# Substitutions in a nanobody designed against an ABM domain-containing protein

The target was an ABM domain-containing protein: MITEVVQVDIKPGQEKDFEQAVEMAQSIFKRSKGWKSLEIHRSIEKPSRYRLFIKWETLESHTVDFREGPNFTEWRALVGPYFAAPPEVEHMTAIGKF

The starting nanobody, numbered sequentially along its chain: EVQLLESGGGLVQPGGSLRLSCAASGFEFRLFSMSWVRQAPGKGPEWVSGITARGNIIYYADSVQGRFTISRDNSKNTLYLQMNSLRAEDTAVYYCARDLLDFLPGGPVSLNPDSRGQGTLVTVSS

A model of the two together, with the target as the first chain:
């Protein structure tokens, strides 16, 4: 299991619309093979900045299967208009929980 | 460590062709989408083209559609950009970039040094 960590800056004034779009995207992720969970966090210091923590069964579930399927196209169309800049994406493995 | 090395740039006349290459190492190249991004003198970065990990979905910016062809060879860890019918407006430093995600076609593009190469200069001289 891996965590996709996404940092995204949202166009000022469109934060609520973006949050609603992510909520609507639940059905897209639920249809996505290897998807496990999604958490979305809003920065306190930078209110237009968000981080998404998306759990995938494998790296390939995200970087190949999701990216090459129609679900990625739907996701991009749903949330992409709100992005002020390209998202920053990194993949991580958990090393501990304390 | 991610390493991306662009090559194949040079000076070419309008209407000419160049083929850019990007040698990738330090990551599982076959598992990631790849893009070409360019930066013209005095301008911000512009996304040019992208290709999925298995090469089955390909995207182009409107400015290069029909003239440029992106491809990849996962057995050689290499990304390519064939540029035909070159114009003066194509003059830029071309960067190979891992992933990304150009969710906003025509929108702002960020070049994170950790996910791009040093670039290769293409000059189209009239």
């Amino acid at each position: 299991m891996i965590t996709e960590v996404v940092q995204v800056d949202i166009k000022p004034g469109q934060e609520k619309d973006f949050e609603q779009a992510v909520e609507m995207a639940q059905s897209i992720f639920k249809r996505s093979k290897g998807w496990k969970s999604l958490e979305i966090h809003r920065s306190i210091e930078k209110p237009s900045r968000y981080r998404l923590f998306i759990k995938w069964e494998t790296l390939e579930s995200h970087t190949v299967d999701f990216r090459e399927g129609p679900n990625f196209t739907e996701w991009r169309a749903l949330v992409g208009p709100y992005f002020a800049a390209p998202p920053e994406v990194e993949h991580m493995t958990a090393i501990g929980k304390f | 460590e991610v390493q991306l090395l662009e090559s194949g740039g040079g000076l070419v006349q309008p209407g000419g062709s160049l083929r850019l290459s990007c040698a990738a190492s330090g990551f599982e190249f076959r598992l990631f989408s790849m893009s070409w991004v360019r930066q013209a003198p005095g301008k911000g970065p512009e996304w040019v083209s992208g290709i999925t990990a298995r090469g089955n979905i390909i995207y182009y910016a409107d400015s290069v559609q029909g003239r440029f062809t992106i491809s990849r060879d996962n057995s050689k860890n290499t990304l390519y950009l064939q540029m035909n019918s070159l114009r003066a407006e194509d003059t830029a430093v071309y960067y190979c970039a891992r992933d990304l995600l150009d969710f906003l076609p025509g929108g702002p593009v960020s070049l994170n040094p950790d996910s791009r190469g040093q670039g290769t200069l293409v000059t189209v001289s009239s």

All structures and binding outcomes described here were computed, and none was measured experimentally.

1. The first trial made the substitution L31→W in the binder's CDR1, where leucine lay against target E60 and formed a backbone hydrogen bond with target T63. The variant's predicted grip was far looser than that of the parent sequence, meaning the best design so far, which was therefore kept. No reliable bound structure emerged, but the large indole ring may have been too bulky for this site.

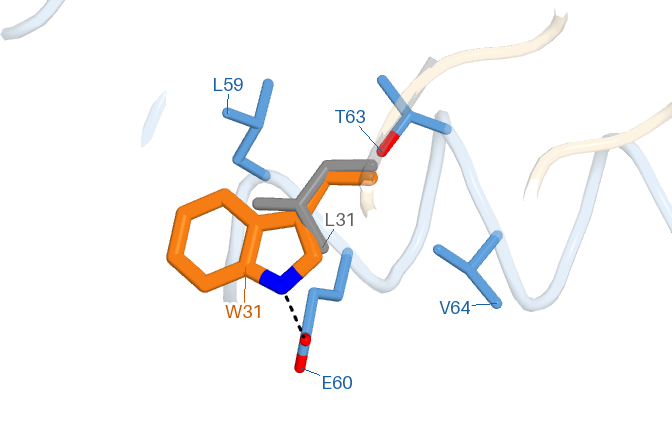
L31→W is shown with target L59, E60, T63 and V64, with the old side chain gray, the new one orange and target residues blue. Dashes in these pictures mark polar contacts in a single prediction; only those that persist from model to model count as bonds in the text.

2. A53→M and Y59→F were combined in CDR2. The alanine had a backbone hydrogen bond with target E68, while the tyrosine grazed target T73 and R76. The variant was predicted to be a much worse binder than the parent and was dropped. It could not be placed reliably on the target. Methionine may have crowded the approach to E68, although this trial did not separate the substitutions.

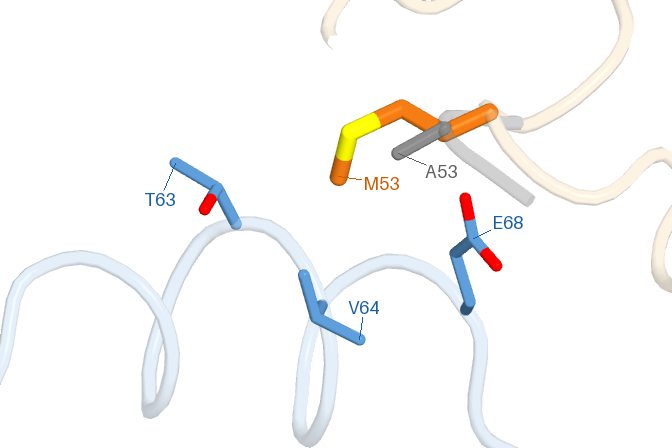
A53→M is shown with target T63, V64 and E68.

3. E28→P in CDR1 was paired with G107→L in CDR3, replacing residues that had no consistent target contact. The pair increased predicted affinity and entered the parent sequence. P28 only brushed target L59, whereas L107 rested on the target loop of F83, A84, A85 and P86. Binder L31 gained contact with target L59, and binder L104 lost target G80. Covering the nonpolar loop with leucine was a plausible benefit, but neither substitution was tested alone.

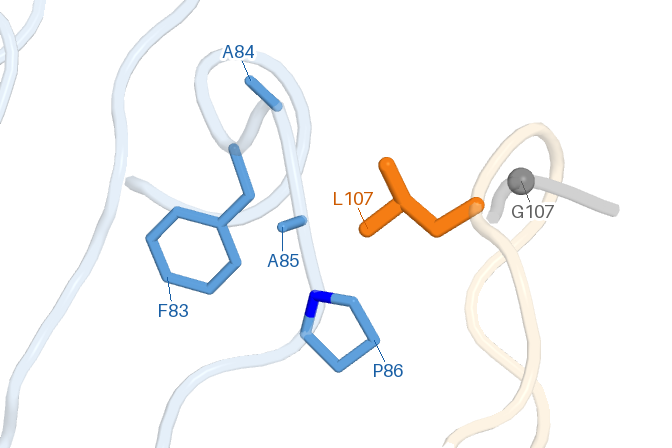
G107→L is shown with target F83, A84, A85 and P86.

4. R30→N replaced a CDR1 arginine that lightly touched target E60. Computed binding came out about equal to the parent's, and arginine was retained. Asparagine made no lasting contact, suggesting that this marginal approach between opposite charges had contributed little.

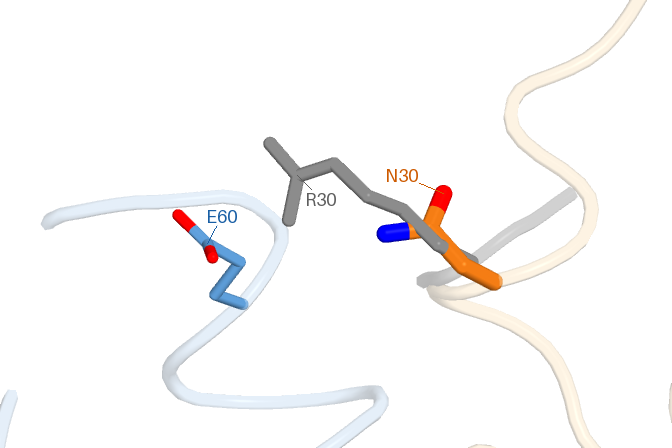
R30→N is shown with target E60.

5. R54→H altered a CDR2 residue that lay against target V64 and E68, forming a salt bridge and a backbone hydrogen bond with the latter. The variant was expected to bind about as well as the parent and was not adopted. Histidine preserved the packing and backbone bond, and exchanged the salt bridge for a hydrogen bond. A full positive charge therefore seemed dispensable here.

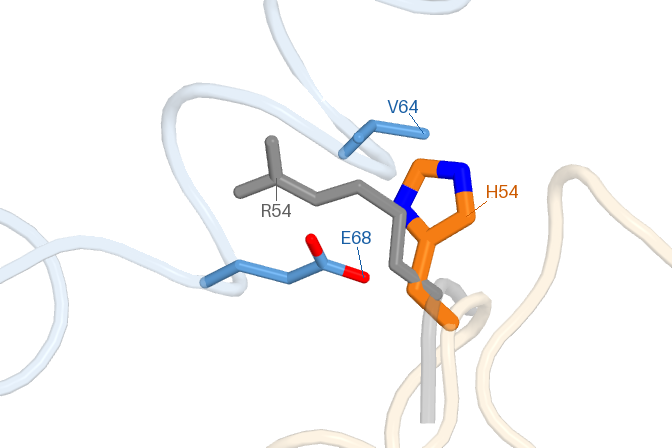
R54→H is shown with target V64 and E68.

6. L31→K and R54→W were made together. The leucine had contacted target L59, E60 and T63, and the arginine target V64 and E68. The prediction was sharply reduced binding, so the parent stood. No dependable complex was available to explain the loss. Either a charge at a packing position or an oversized ring beside the target helix could have been responsible.

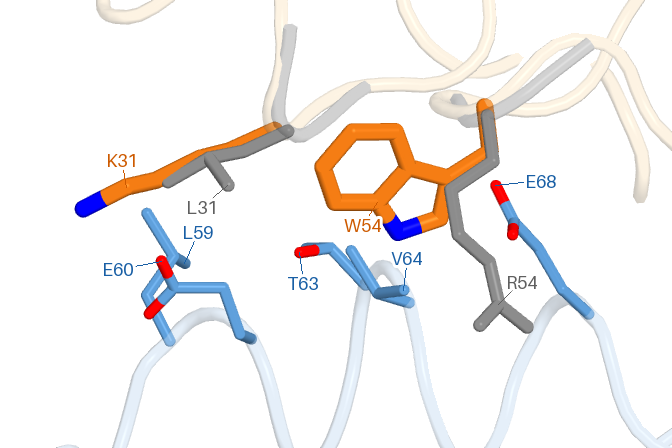
L31→K and R54→W are shown with target L59, E60, T63, V64 and E68.

7. F32→Q replaced a CDR1 ring nestled against target L59, T63 and H91. The modelled grip was looser than before, and phenylalanine stayed. Glutamine had no persistent target contact, and new contacts from binder N56, L101 and D102 did not compensate. A flexible polar amide was probably a poor replacement for the broad nonpolar face of the ring.

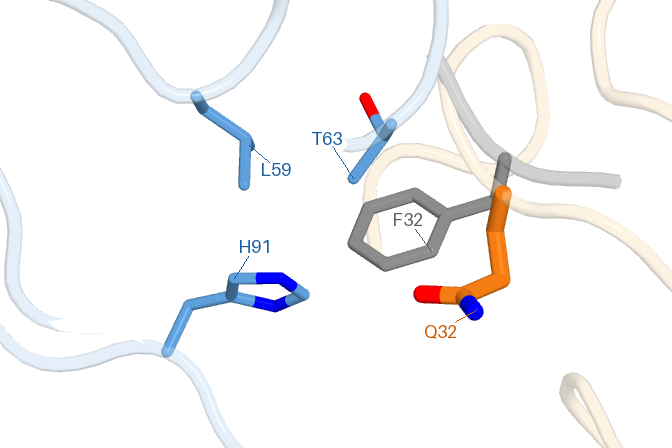
F32→Q is shown with target L59, T63 and H91.

8. N56→K changed a CDR2 residue that just reached target E68. The variant was predicted to be a better binder and became the parent sequence. Lysine lay against E68, which also gained a hydrogen bond from binder T52. In CDR3, L101 gained a backbone hydrogen bond to target R76 and D102 met target P87, while binder L31 lost target L59. A longer, positive side chain plausibly suited the glutamate, although no salt bridge from lysine appeared.

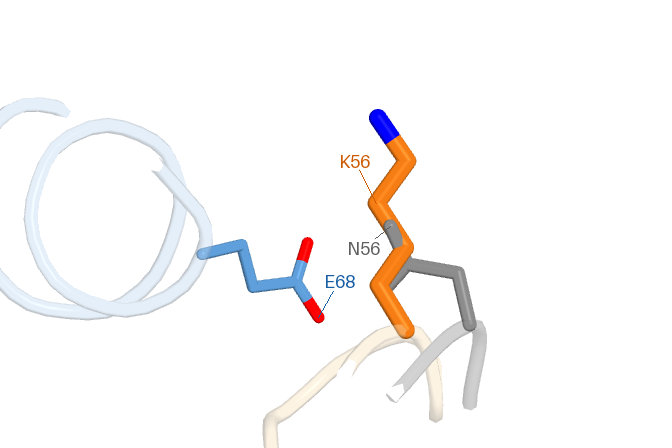
N56→K is shown with target E68.

9. S33→Q in CDR1 accompanied R54→N in CDR2. The serine had skimmed target T63 and R67, while the arginine contacted target V64 and formed a salt bridge with E68. Predicted affinity fell steeply, and the pair was discarded. Q33 hydrogen-bonded to target R67, but binder D99 lost its salt bridge to that residue and binder F32 lost target T63. N54 stayed against E68 without the salt bridge or the V64 contact. Competition for R67, the shorter reach of asparagine, or both may have mattered.

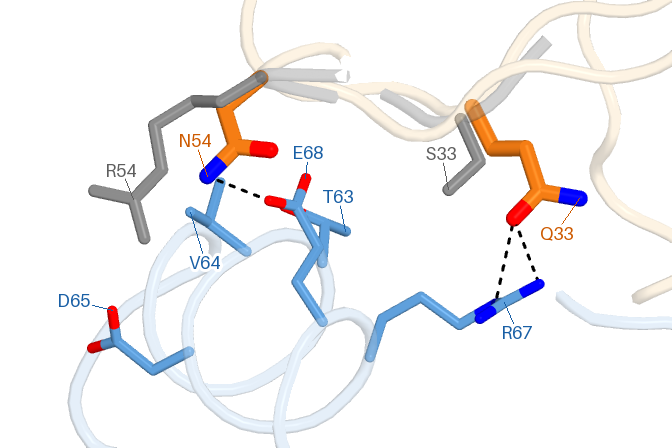
R54→N and S33→Q are shown with target T63, V64, D65, R67 and E68.

10. R54→Y and L107→Y replaced the binder's arginine beside target V64 and E68 and its leucine on target F83 and A85. Computed binding came out far weaker, leaving the parent unchanged. Y54 kept the packing and backbone bond but not the salt bridge, and Y107 merely grazed target K11, P81 and F83. Since histidine had given up that salt bridge without evident cost, poor fit at 107 was a reasonable suspect, though it was not isolated.

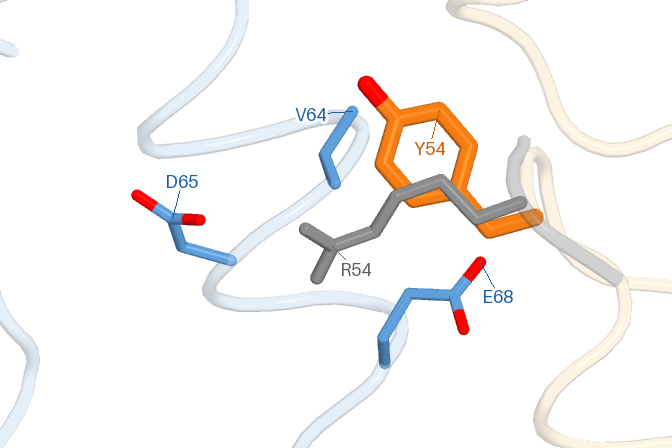
R54→Y is shown with target V64, D65 and E68.

11. L31→V was combined with A53→M. The leucine had rested on target E60, and the two binder positions made backbone hydrogen bonds to target T63 and E68, respectively. The variant was expected to bind far worse and was set aside. It gave no trustworthy bound arrangement. The resemblance to trial 2 cast suspicion on methionine, without clearing the shorter, branched valine.

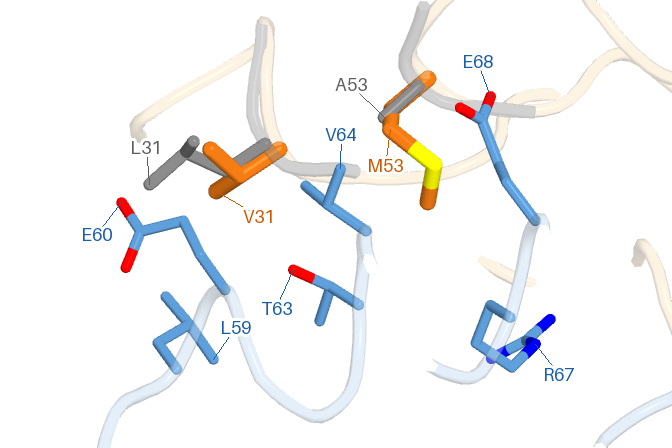
L31→V and A53→M are shown with target L59, E60, T63, V64, R67 and E68.

12. L101→R changed a CDR3 residue that had a backbone hydrogen bond with target R76. The prediction was essentially unaltered binding, and leucine remained. Arginine lay against target P86 and E88 and formed a salt bridge with E88. Several other contacts shifted, and the salt bridges from binder R54 to target E68 and binder D99 to target R67 disappeared. Gains and losses apparently cancelled.

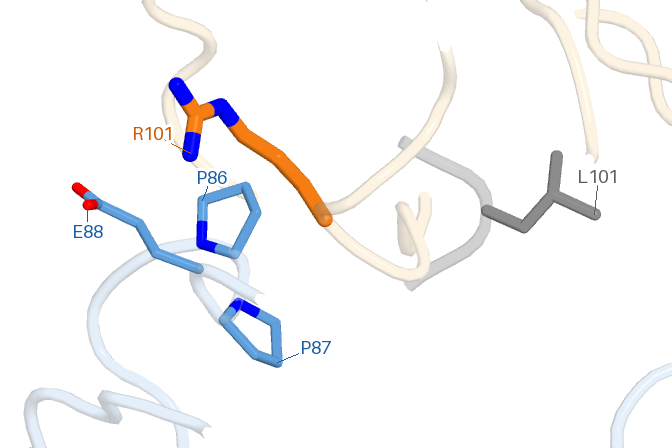
L101→R is shown with target P86, P87 and E88, with the old binder superimposed on the new pose.

13. Y59→F, now alone, removed the hydroxyl from a CDR2 ring that lightly touched target F72 and R76. The modelled grip was neither tighter nor looser, so tyrosine was kept. Phenylalanine sat more closely against the same residues. Its tolerance here implicated A53→M in trial 2, although the parent sequence had since changed.

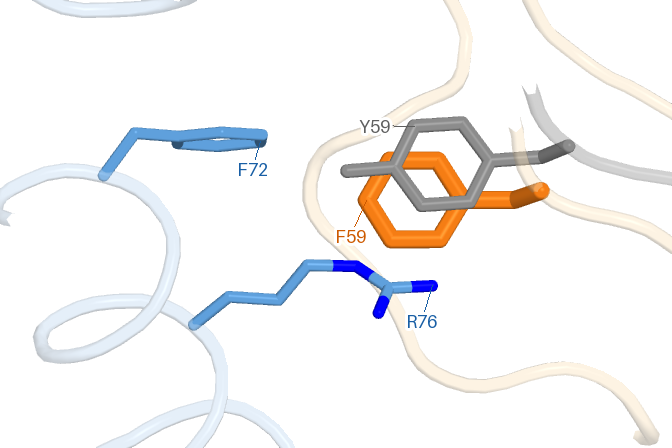
Y59→F is shown with target F72 and R76.

14. A53→S added a hydroxyl at the CDR2 position that made a backbone hydrogen bond with target E68. The variant was predicted to be about as good a binder as the parent, which was retained. Serine only brushed target T63, V64 and E68, while binder K56 gained a backbone bond to E68. The loop seemed able to accommodate this small addition.

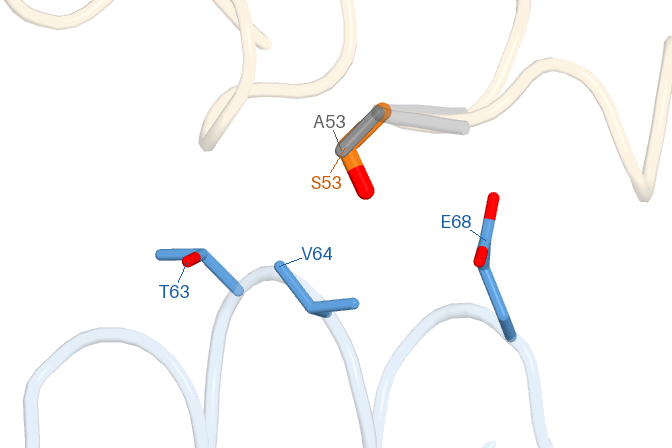
A53→S is shown with target T63, V64 and E68.

15. F103→P replaced a CDR3 residue joined to target R76 by a backbone hydrogen bond. The substitution increased predicted affinity and was carried forward. Proline scarcely touched R76, but binder L104 gained contact with target F83, and binder L31 regained target L59. Meanwhile, binder L101 lost its bond to R76, and binder D102 lost target R67 and P87. These contacts did not clearly explain the gain. Proline restricts the backbone and may have favored a loop shape suited to the target.

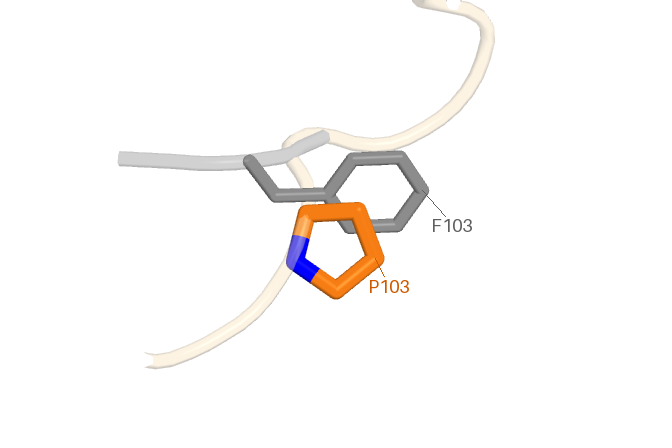
F103→P is shown, with no target residue near enough to be drawn.

16. L104→Y altered a CDR3 residue seated against target R76, F83 and P87. Computed binding came out level with the parent's, and leucine stayed. Tyrosine kept those contacts and also reached target G80, while binder R54 exchanged a salt bridge with target D65 for one with E60. The site evidently had room for a ring, but leucine probably already supplied the useful packing.

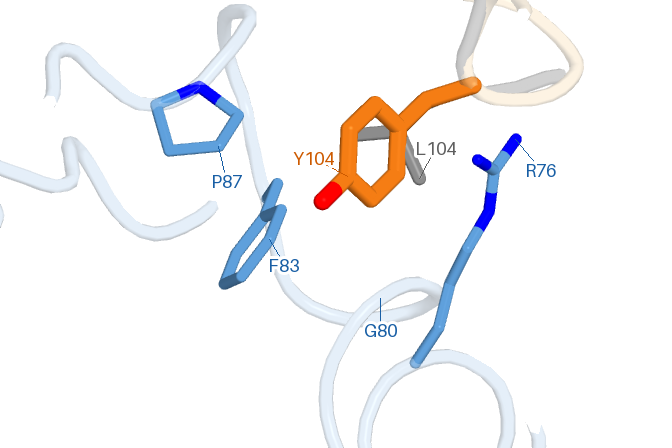
L104→Y is shown with target R76, G80, F83 and P87.

17. L31→F replaced the CDR1 leucine, which now lay against target L59, E60 and V64 and had its backbone bond to T63. The variant was expected to bind about equally well and was not adopted. Phenylalanine reproduced all these contacts. Aromatic character alone was thus unlikely to explain trial 1, where tryptophan's greater size or the earlier parent may have mattered.

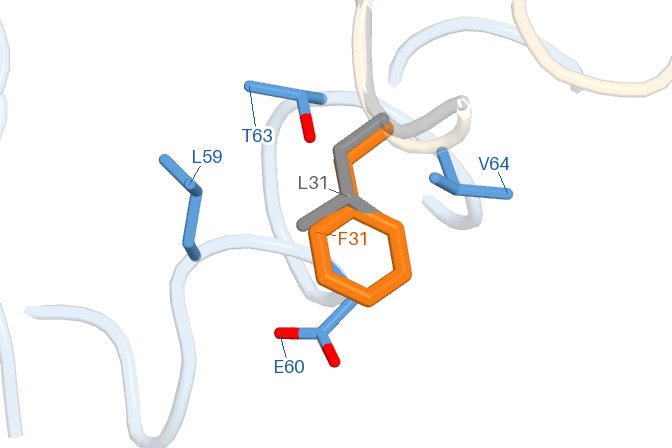
L31→F is shown with target L59, E60, T63 and V64.

18. A53→N put an amide at the CDR2 position with the backbone bond to target E68. The prediction was greatly reduced binding, and alanine was retained. Asparagine lay against target V64, and the backbone bond was lost. Together with the serine and methionine variants, this suggested a tight limit on side-chain size.

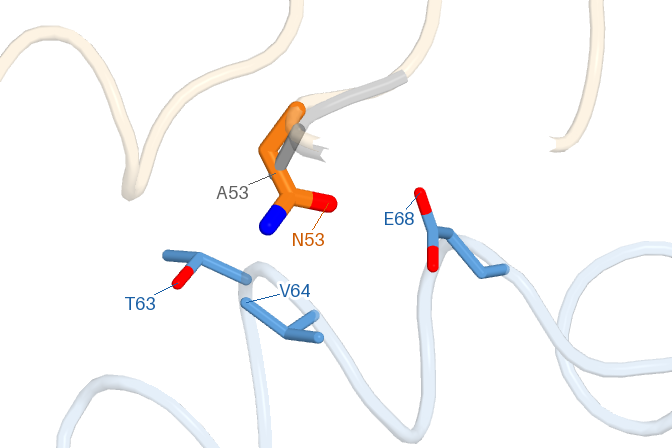
A53→N is shown with target T63, V64 and E68.

19. P108→M changed a CDR3 proline in slight contact with target P86. The modelled grip was looser than before, so proline remained. Methionine touched P86 just as lightly, leaving the loss unexplained by contacts. The proline may have helped to position its neighbor L107.

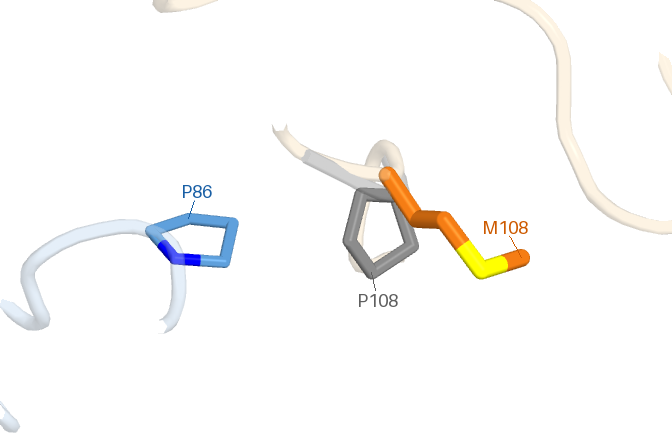
P108→M is shown with target P86.

The best design overall was that of trial 15, which carried E28→P, N56→K, F103→P and G107→L and was predicted to bind far better than the starting nanobody.

Its sequence was: EVQLLESGGGLVQPGGSLRLSCAASGFPFRLFSMSWVRQAPGKGPEWVSGITARGKIIYYADSVQGRFTISRDNSKNTLYLQMNSLRAEDTAVYYCARDLLDPLPGLPVSLNPDSRGQGTLVTVSS

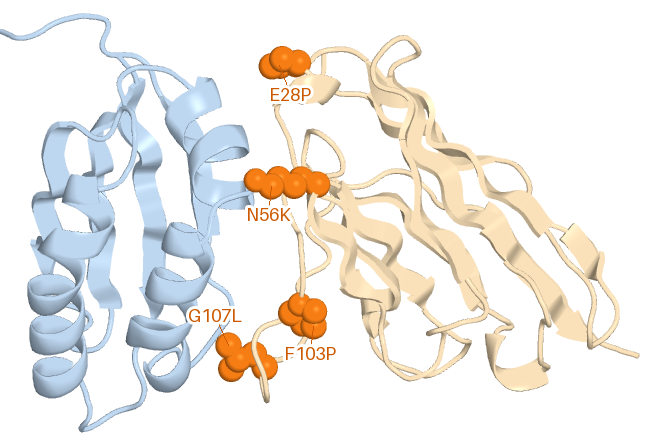
The whole final complex is shown with the target pale blue, the binder pale orange and the side chains that differ from the start as orange spheres.

The predictions favored a binder that engaged both the target's helical surface from L59 to E68 and its nonpolar loop from F83 to P87. In CDR1, this meant leucine or phenylalanine at 31, against target L59, E60 and V64, and phenylalanine at 32, against target L59 and T63. In CDR2, residues 52, 53, 54, 56 and 57 gathered around target E68. The preference there was for a small residue at 53, arginine or histidine at 54, and lysine over asparagine at 56.

In CDR3, the favored design paired D99 and D102 with target R67 and R76, although neither aspartate was varied. Leucine or tyrosine at 104 and leucine at 107 covered the target's nonpolar loop, the latter having been introduced together with P28. Prolines were preferred at 103 and 108, perhaps for loop shape.

The predictions argued against tryptophan at binder position 31, glutamine at 32, methionine at 108, and asparagine or probably methionine at 53. Lysine or valine at 31, glutamine at 33, tryptophan, asparagine or tyrosine at 54, and tyrosine at 107 appeared only in unfavorable pairs, so the case for avoiding each was less certain.